# A nanobody against an HxlR-type helix-turn-helix protein

Our target was an HTH hxlR-type domain-containing protein from Candidatus Magasanikbacteria, possibly just one domain of it: MHIVYTLQSSSKRFCDLEKDLEGISTRTLTIKLKKLQAEKMLEKKYNGSYELTDKGHGLKTVIEAMKKYGEKYLI

Our starting binder was this nanobody: QVKLEESGGGLVQAGRSLRLSCAASEHISSNYMMGWFRQAPGKERESVAVISVGDGSTSYADSVKGRFTISRDNAKKTLYLQMNSLKPEDTAVYYCAAINRSDVYGTSWGQGTQVTVSS

Predicted starting complex, target first:
Amino acid sequence: MHIVYTLQSSSKRFCDLEKDLEGISTRTLTIKLKKLQAEKMLEKKYNGSYELTDKGHGLKTVIEAMKKYGEKYLI
Amino acid sequence: QVKLEESGGGLVQAGRSLRLSCAASEHISSNYMMGWFRQAPGKERESVAVISVGDGSTSYADSVKGRFTISRDNAKKTLYLQMNSLKPEDTAVYYCAAINRSDVYGTSWGQGTQVTVSS
């Protein structure tokens, strides 16, 4: 979820994401980015930055809806 | 991957009704939720209504309560949104979603259907 919020307004490179997500390990960030890319929630641009797809922008809304409606979910 | 296809959108006058359908490519597991979301030009996507596949419980955005009804036909693998008393502010692309509670990042989306409400 934090990755999606960080990318909401702009594309970001791996090192920028690592800085914005204080305390995240390189290994953990790599795993999460690969999963999000596999689910087509984000794309890696050829300049090396990550950007949300339309589906990725929608994920923020799903999480907010689940919280608002008191629904349980796993990430 | 569950594939979702929305239909039933169109241009209607304010005060009239539309019924949206969302056909799923396969049976949806009881740990899922399904929902309708919408996105107007220049705005963020917002939730409209959700339904639990397991127990059928529903929740609605405040802006649509009393006007919209979400329902699901398990046998036909189809999600519905009955939209009554439509207002111009309901104009948006409407998306169907299948939300895996065990892995929210695996949410499946349809391609969207346009609803336009003229005054």

The site was mostly helical. The nanobody's framework lay against target T61, V62, A65 and Y69, its CDR2 loop also met Y69, and its CDR3 loop reached hydrophobic residues including L36, L59 and I63.

All structures and binding outcomes here came from a computational model, and none was measured in the lab. Numbering runs sequentially along each chain, without an antibody scheme. Swapped residues always belong to the binder, and the partners they touch belong to the target.

## CDR3 and the edge of CDR2

We began with S59E, S102L and G106I. S59 rested on Y69, while S102 and G106 only grazed L74 and E39. The variant was predicted to bind worse than the start. The model could not place it reliably, so the cause stayed unclear.

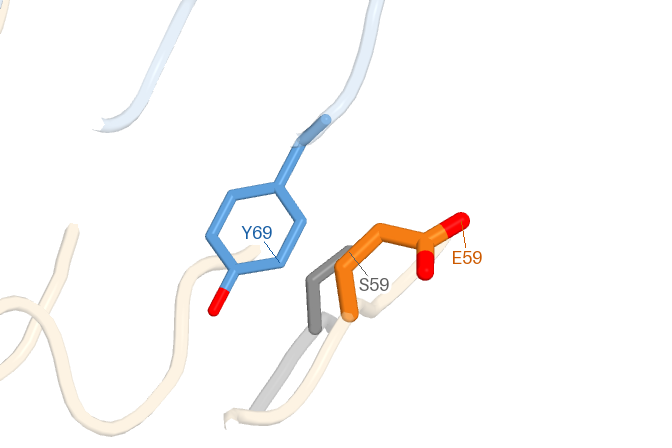
S59E beside target Y69, with the old side chain gray, the new one orange and the target's residues blue. Dashes in these pictures mark polar contacts in a single prediction; the discussion ignores those that don't recur across predictions.

Step two combined V104S and Y105E. V104 lay against I63 and Y73, with a backbone hydrogen bond to L74. Y105 touched M1, L36, L59 and I75 and hydrogen-bonded to M1's backbone. Predicted affinity decreased sharply, and no dependable pose emerged. Making both hydrophobic contacts polar, with nothing to compensate, may have been too costly.

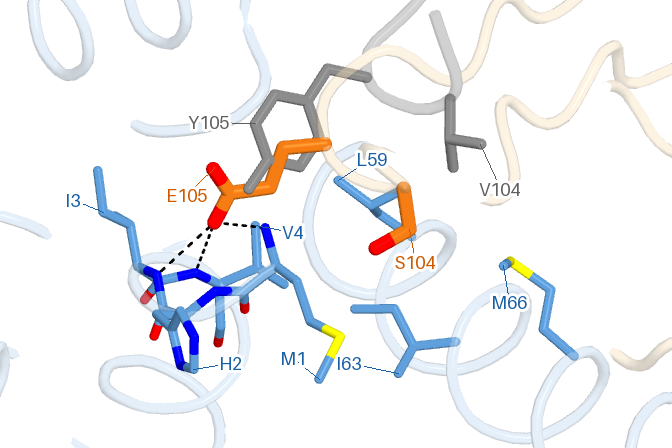
Y105E and V104S near target M1, I3, L59 and I63.

Next came S59R, R101Y and S102A. Besides the serines' contacts with Y69 and L74, this involved R101, which formed a salt bridge with E71 and a backbone hydrogen bond with L74. Predicted binding was reduced. Losing the charge pair might have mattered, but the placement was too uncertain to tell.

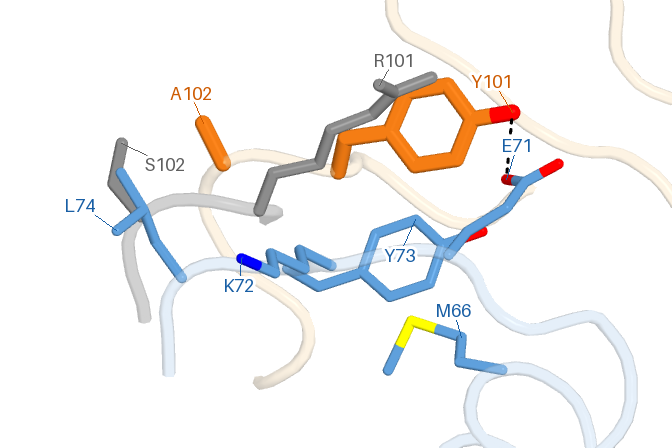
R101Y and S102A near target E71, Y73 and L74.

Step four made V104W, at the contact with I63 and Y73, and G106N, beside E39. This design was predicted to bind more weakly, with no settled pose. Tryptophan may have been too bulky there.

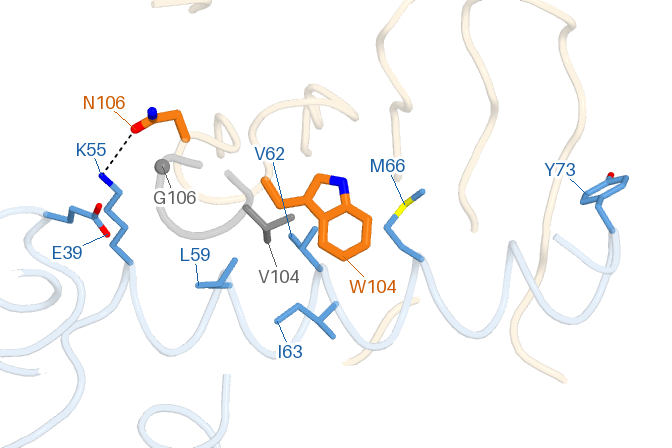
V104W and G106N near target E39, I63 and Y73.

## Around binder position 105

In step five, Y105I replaced the tyrosine lying on L36 and L59, and T107N replaced a threonine that brushed M41, L59 and V62. Predicted binding was essentially unchanged, and we kept the start. I105 contacted K35, L36, E39, M41 and I75, while N107 stayed peripheral. A different hydrophobic side chain could apparently stand in for the ring.

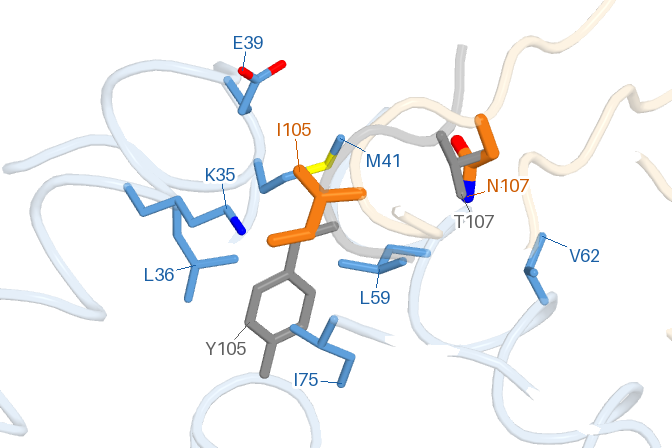
Y105I and T107N among target K35, L36, M41 and L59.

Then R101L and Y105R replaced the partner of E71 and that same tyrosine. Predicted affinity decreased. The pose was unreliable, though an arginine near target K35 could plausibly have been repelled.

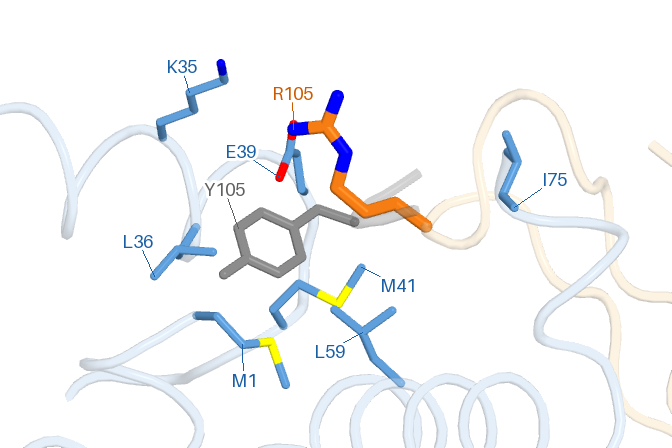
Y105R near target K35, L36 and L59.

Step seven paired S59P, at the Y69 contact, with I99V, which shortened a side chain resting on V62 and M66. The pair was predicted to bind worse and could not be placed with confidence. Proline might have strained the backbone, or valine loosened the packing.

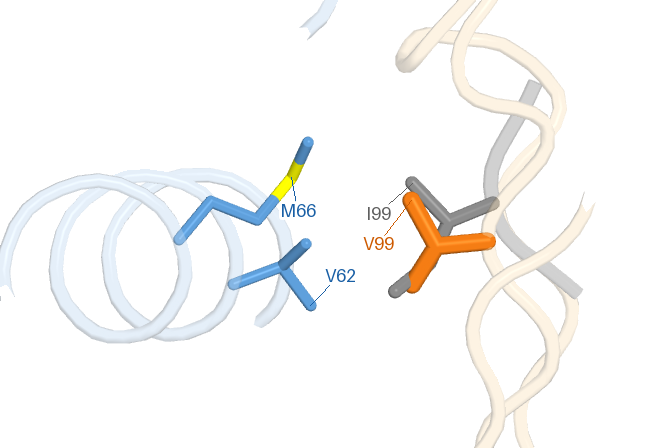
I99V beside target V62 and M66.

Step eight brought Y105E, G106M and S108K. The tyrosine sat on its hydrophobic patch, the glycine skimmed E39, and the serine had no stable partner. Predicted binding was greatly improved, and this became the running best.

The nanobody had shifted. E105 now lay against H2 and I3, hydrogen-bonded to the backbone of I3 and V4, and formed a salt bridge with K32. A carboxylate suits the start of a helix, where backbone NH groups lack partners. M106 lay along K35 and E39, and K108 paired with E39. Target Y69 traded its hydrogen bonds to binder S47 and A61 for one to S57. Since Y105E had also featured in step two, its value probably depended on the accompanying swaps.

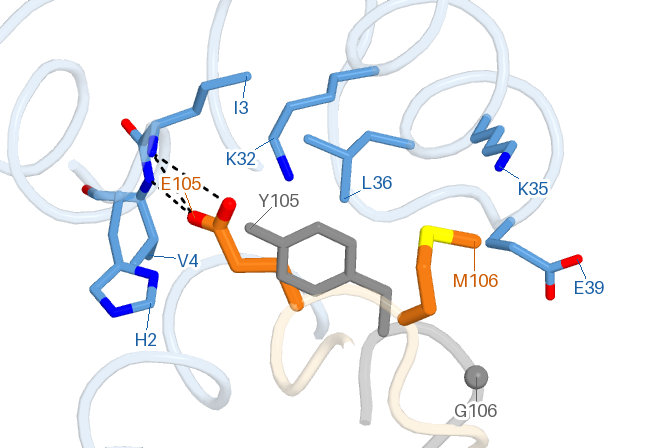
Y105E and G106M with target H2, I3, V4, K32, K35 and E39.

From there we tried S57T and E105Y. S57 hydrogen-bonded to Y69 and touched Y73, and E105 held the target's N terminus and K32. Predicted affinity decreased steeply. T57 kept the packing but lost the hydrogen bond, and Y105 returned to L36 and L59. Those lost polar contacts were the likely cost.

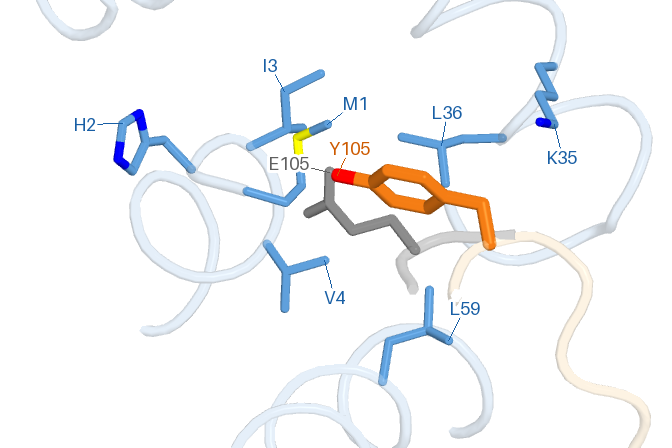
E105Y near target I3, V4, L36 and L59.

Step ten made S52I, V104I and E105F. S52 had grazed Y69, V104 now sat on V62 and I63, and E105 was bonded to I3, V4 and K32. The design was predicted to bind far more weakly. In a shifted pose, I52 met Y69, I104 reached L59, I63, M66 and Y73, and F105 settled around L36 and M41. This hydrophobic packing apparently could not replace the glutamate's bonds.

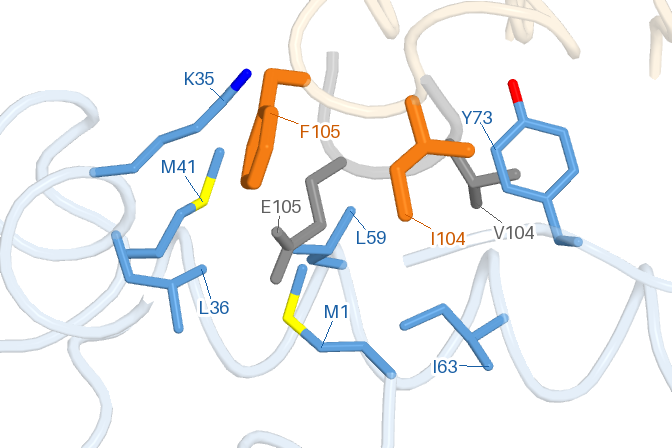
E105F and V104I near target L36, M41, L59 and I63, with the old binder laid onto the new pose.

## CDR2 and the face around target Y69

Step eleven combined S59D, at the contact with Y69, and V104S, at the contact with V62 and I63. Predicted affinity increased, and both swaps joined the running best. D59 formed salt bridges with K68 and K72, while binder D62 gave up its own to K68. S104 touched its neighbors only lightly, and binder T107 settled on L59. The aspartate's pairing was the likeliest benefit. Glutamate had been tried here in step one, but with other swaps and before the pose shifted.

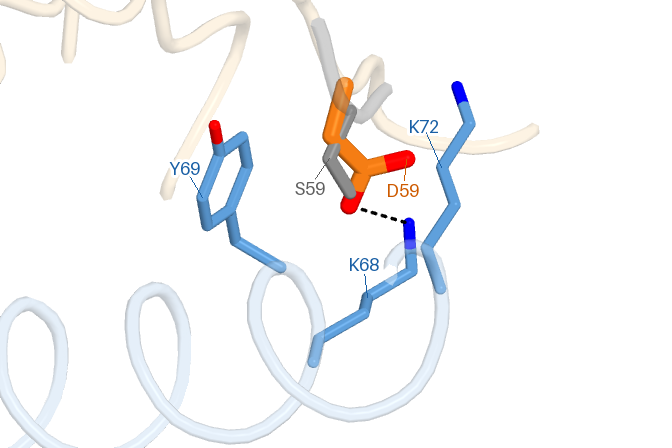
S59D with target K68, Y69 and K72.

We followed with S52L and D59Y, changing a slight contact with Y69 and the partner of both lysines. Predicted binding was greatly reduced. No trustworthy pose emerged, but tyrosine could not have supplied the negative charge.

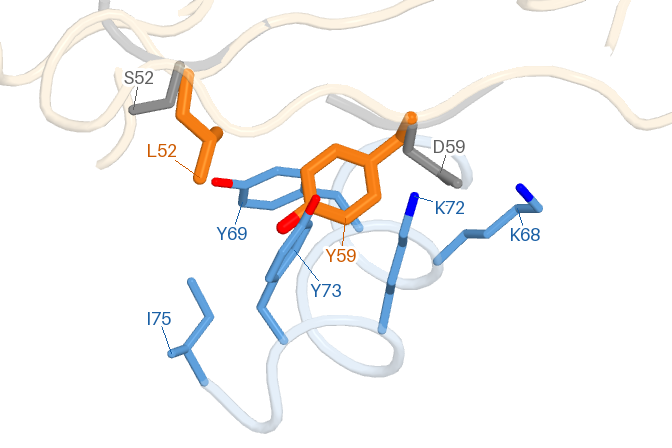
D59Y and S52L near target K68, Y69 and K72, with the variant laid onto the earlier design's pose.

Step thirteen introduced S52R, E105R and T107N, where the old residues met Y69, the N terminus and K32, and L59, respectively. It was predicted to bind far worse, and its placement was uncertain. Reversing the charge that faced K32 was a plausible cause.

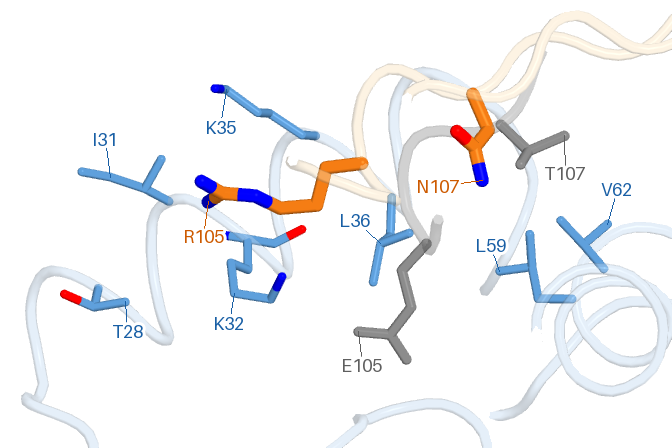
E105R and T107N near target K32, K35 and L59, with the variant laid onto the earlier design's pose.

Next were S57L, S104F and E105V. S57 hydrogen-bonded to Y69, S104 skimmed the patch around I63, and E105 gripped the N terminus. Predicted affinity decreased. L57 lay on Y69 and Y73, F104 on V62, I63 and M66, and V105 on L36 and E39. Binder D103 switched from K32 to K35. Again, added packing seemed a poor exchange for polar bonds.

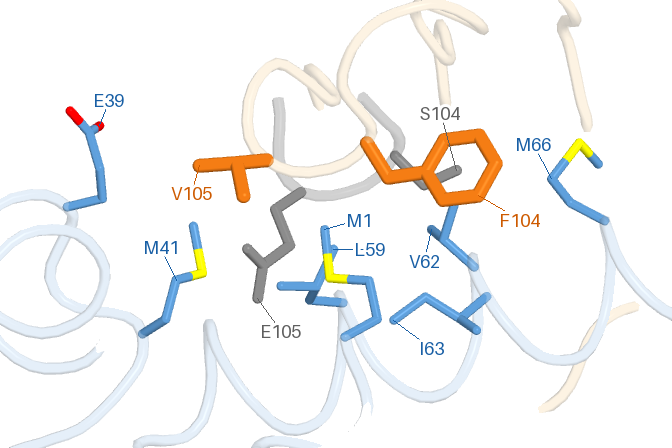
E105V and S104F near target E39, V62, I63 and M66, with the old binder laid onto the new pose.

## The flanks of CDR3 and the neighboring loops

Step fifteen made R101K and T107I. R101 by now only brushed Y69 and I75, and T107 rested on L59. Predicted binding was sharply reduced, leaving no credible pose. The contacts did not explain so large an effect from such modest swaps.

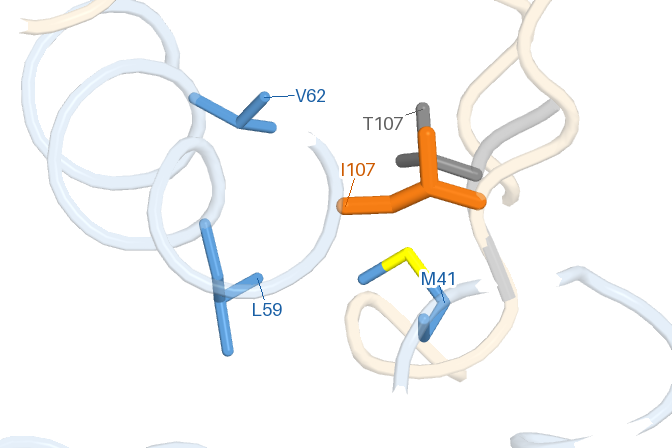
T107I near target M41, L59 and V62.

Then came S52W, S57M and K108R. Both serines met Y69, S57 through a hydrogen bond, and K108 paired with E39. The variant was predicted to bind much more weakly. R108 kept the salt bridge, but W52 and M57 lay against Y73. The Y69 hydrogen bond disappeared, as did binder T58's backbone bond to K72. The larger side chains may have pushed CDR2 out of place.

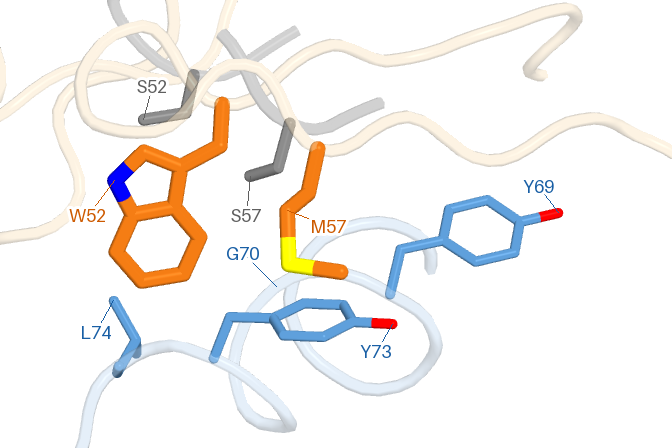
S57M and S52W near target Y69 and Y73.

Step seventeen combined M33L, E105F and K108S. M33, in CDR1, lay on M66 and Y69, while E105 and K108 paired with K32 and E39. Predicted affinity decreased greatly. The pose moved, putting L33 on M66 and Y73 and F105 on M66, Y73 and L74, while S108 found no steady partner. Losing both charge pairs probably let CDR3 drift.

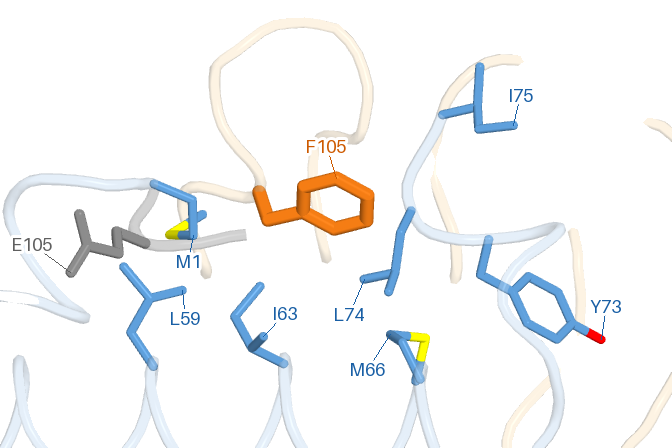
E105F near target M66, Y73 and L74, with the old binder laid onto the new pose.

## The interface as a whole

The best design overall came from step eleven and carried S59D, V104S, Y105E, G106M and S108K: QVKLEESGGGLVQAGRSLRLSCAASEHISSNYMMGWFRQAPGKERESVAVISVGDGSTDYADSVKGRFTISRDNAKKTLYLQMNSLKPEDTAVYYCAAINRSDSEMTKWGQGTQVTVSS

It was predicted to bind far more tightly than the start, although the model was only moderately confident of its interface.

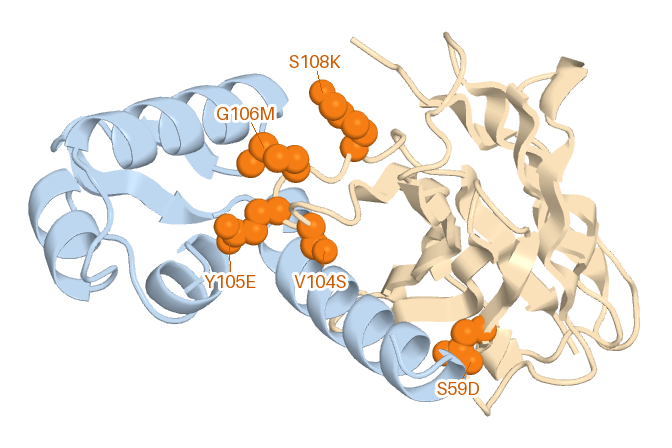
The whole final complex, with the target pale blue, the binder pale orange and side chains that differ from the start as orange spheres.

So what did this target want? No swap was tested alone, but the predictions favored a hydrophobic center bordered by matched charges. Binder M33, F37, V50, I99 and W109 covered the patch around target V62, A65, M66 and Y69, and M106 lay on K35 and L36. Around them, the favored binder had glutamate at 105 for the N-terminal backbone and K32, aspartate at 103 also for K32, aspartate at 59 for K68 and K72, and lysine at 108 for E39. Serine at 57 supplied a hydrogen bond to Y69, and serine sufficed at 104 in this pose.

The predictions disfavored designs with bulky residues at 52 or 57, arginine at 105, or hydrophobic replacements for those polar partners once they were in place.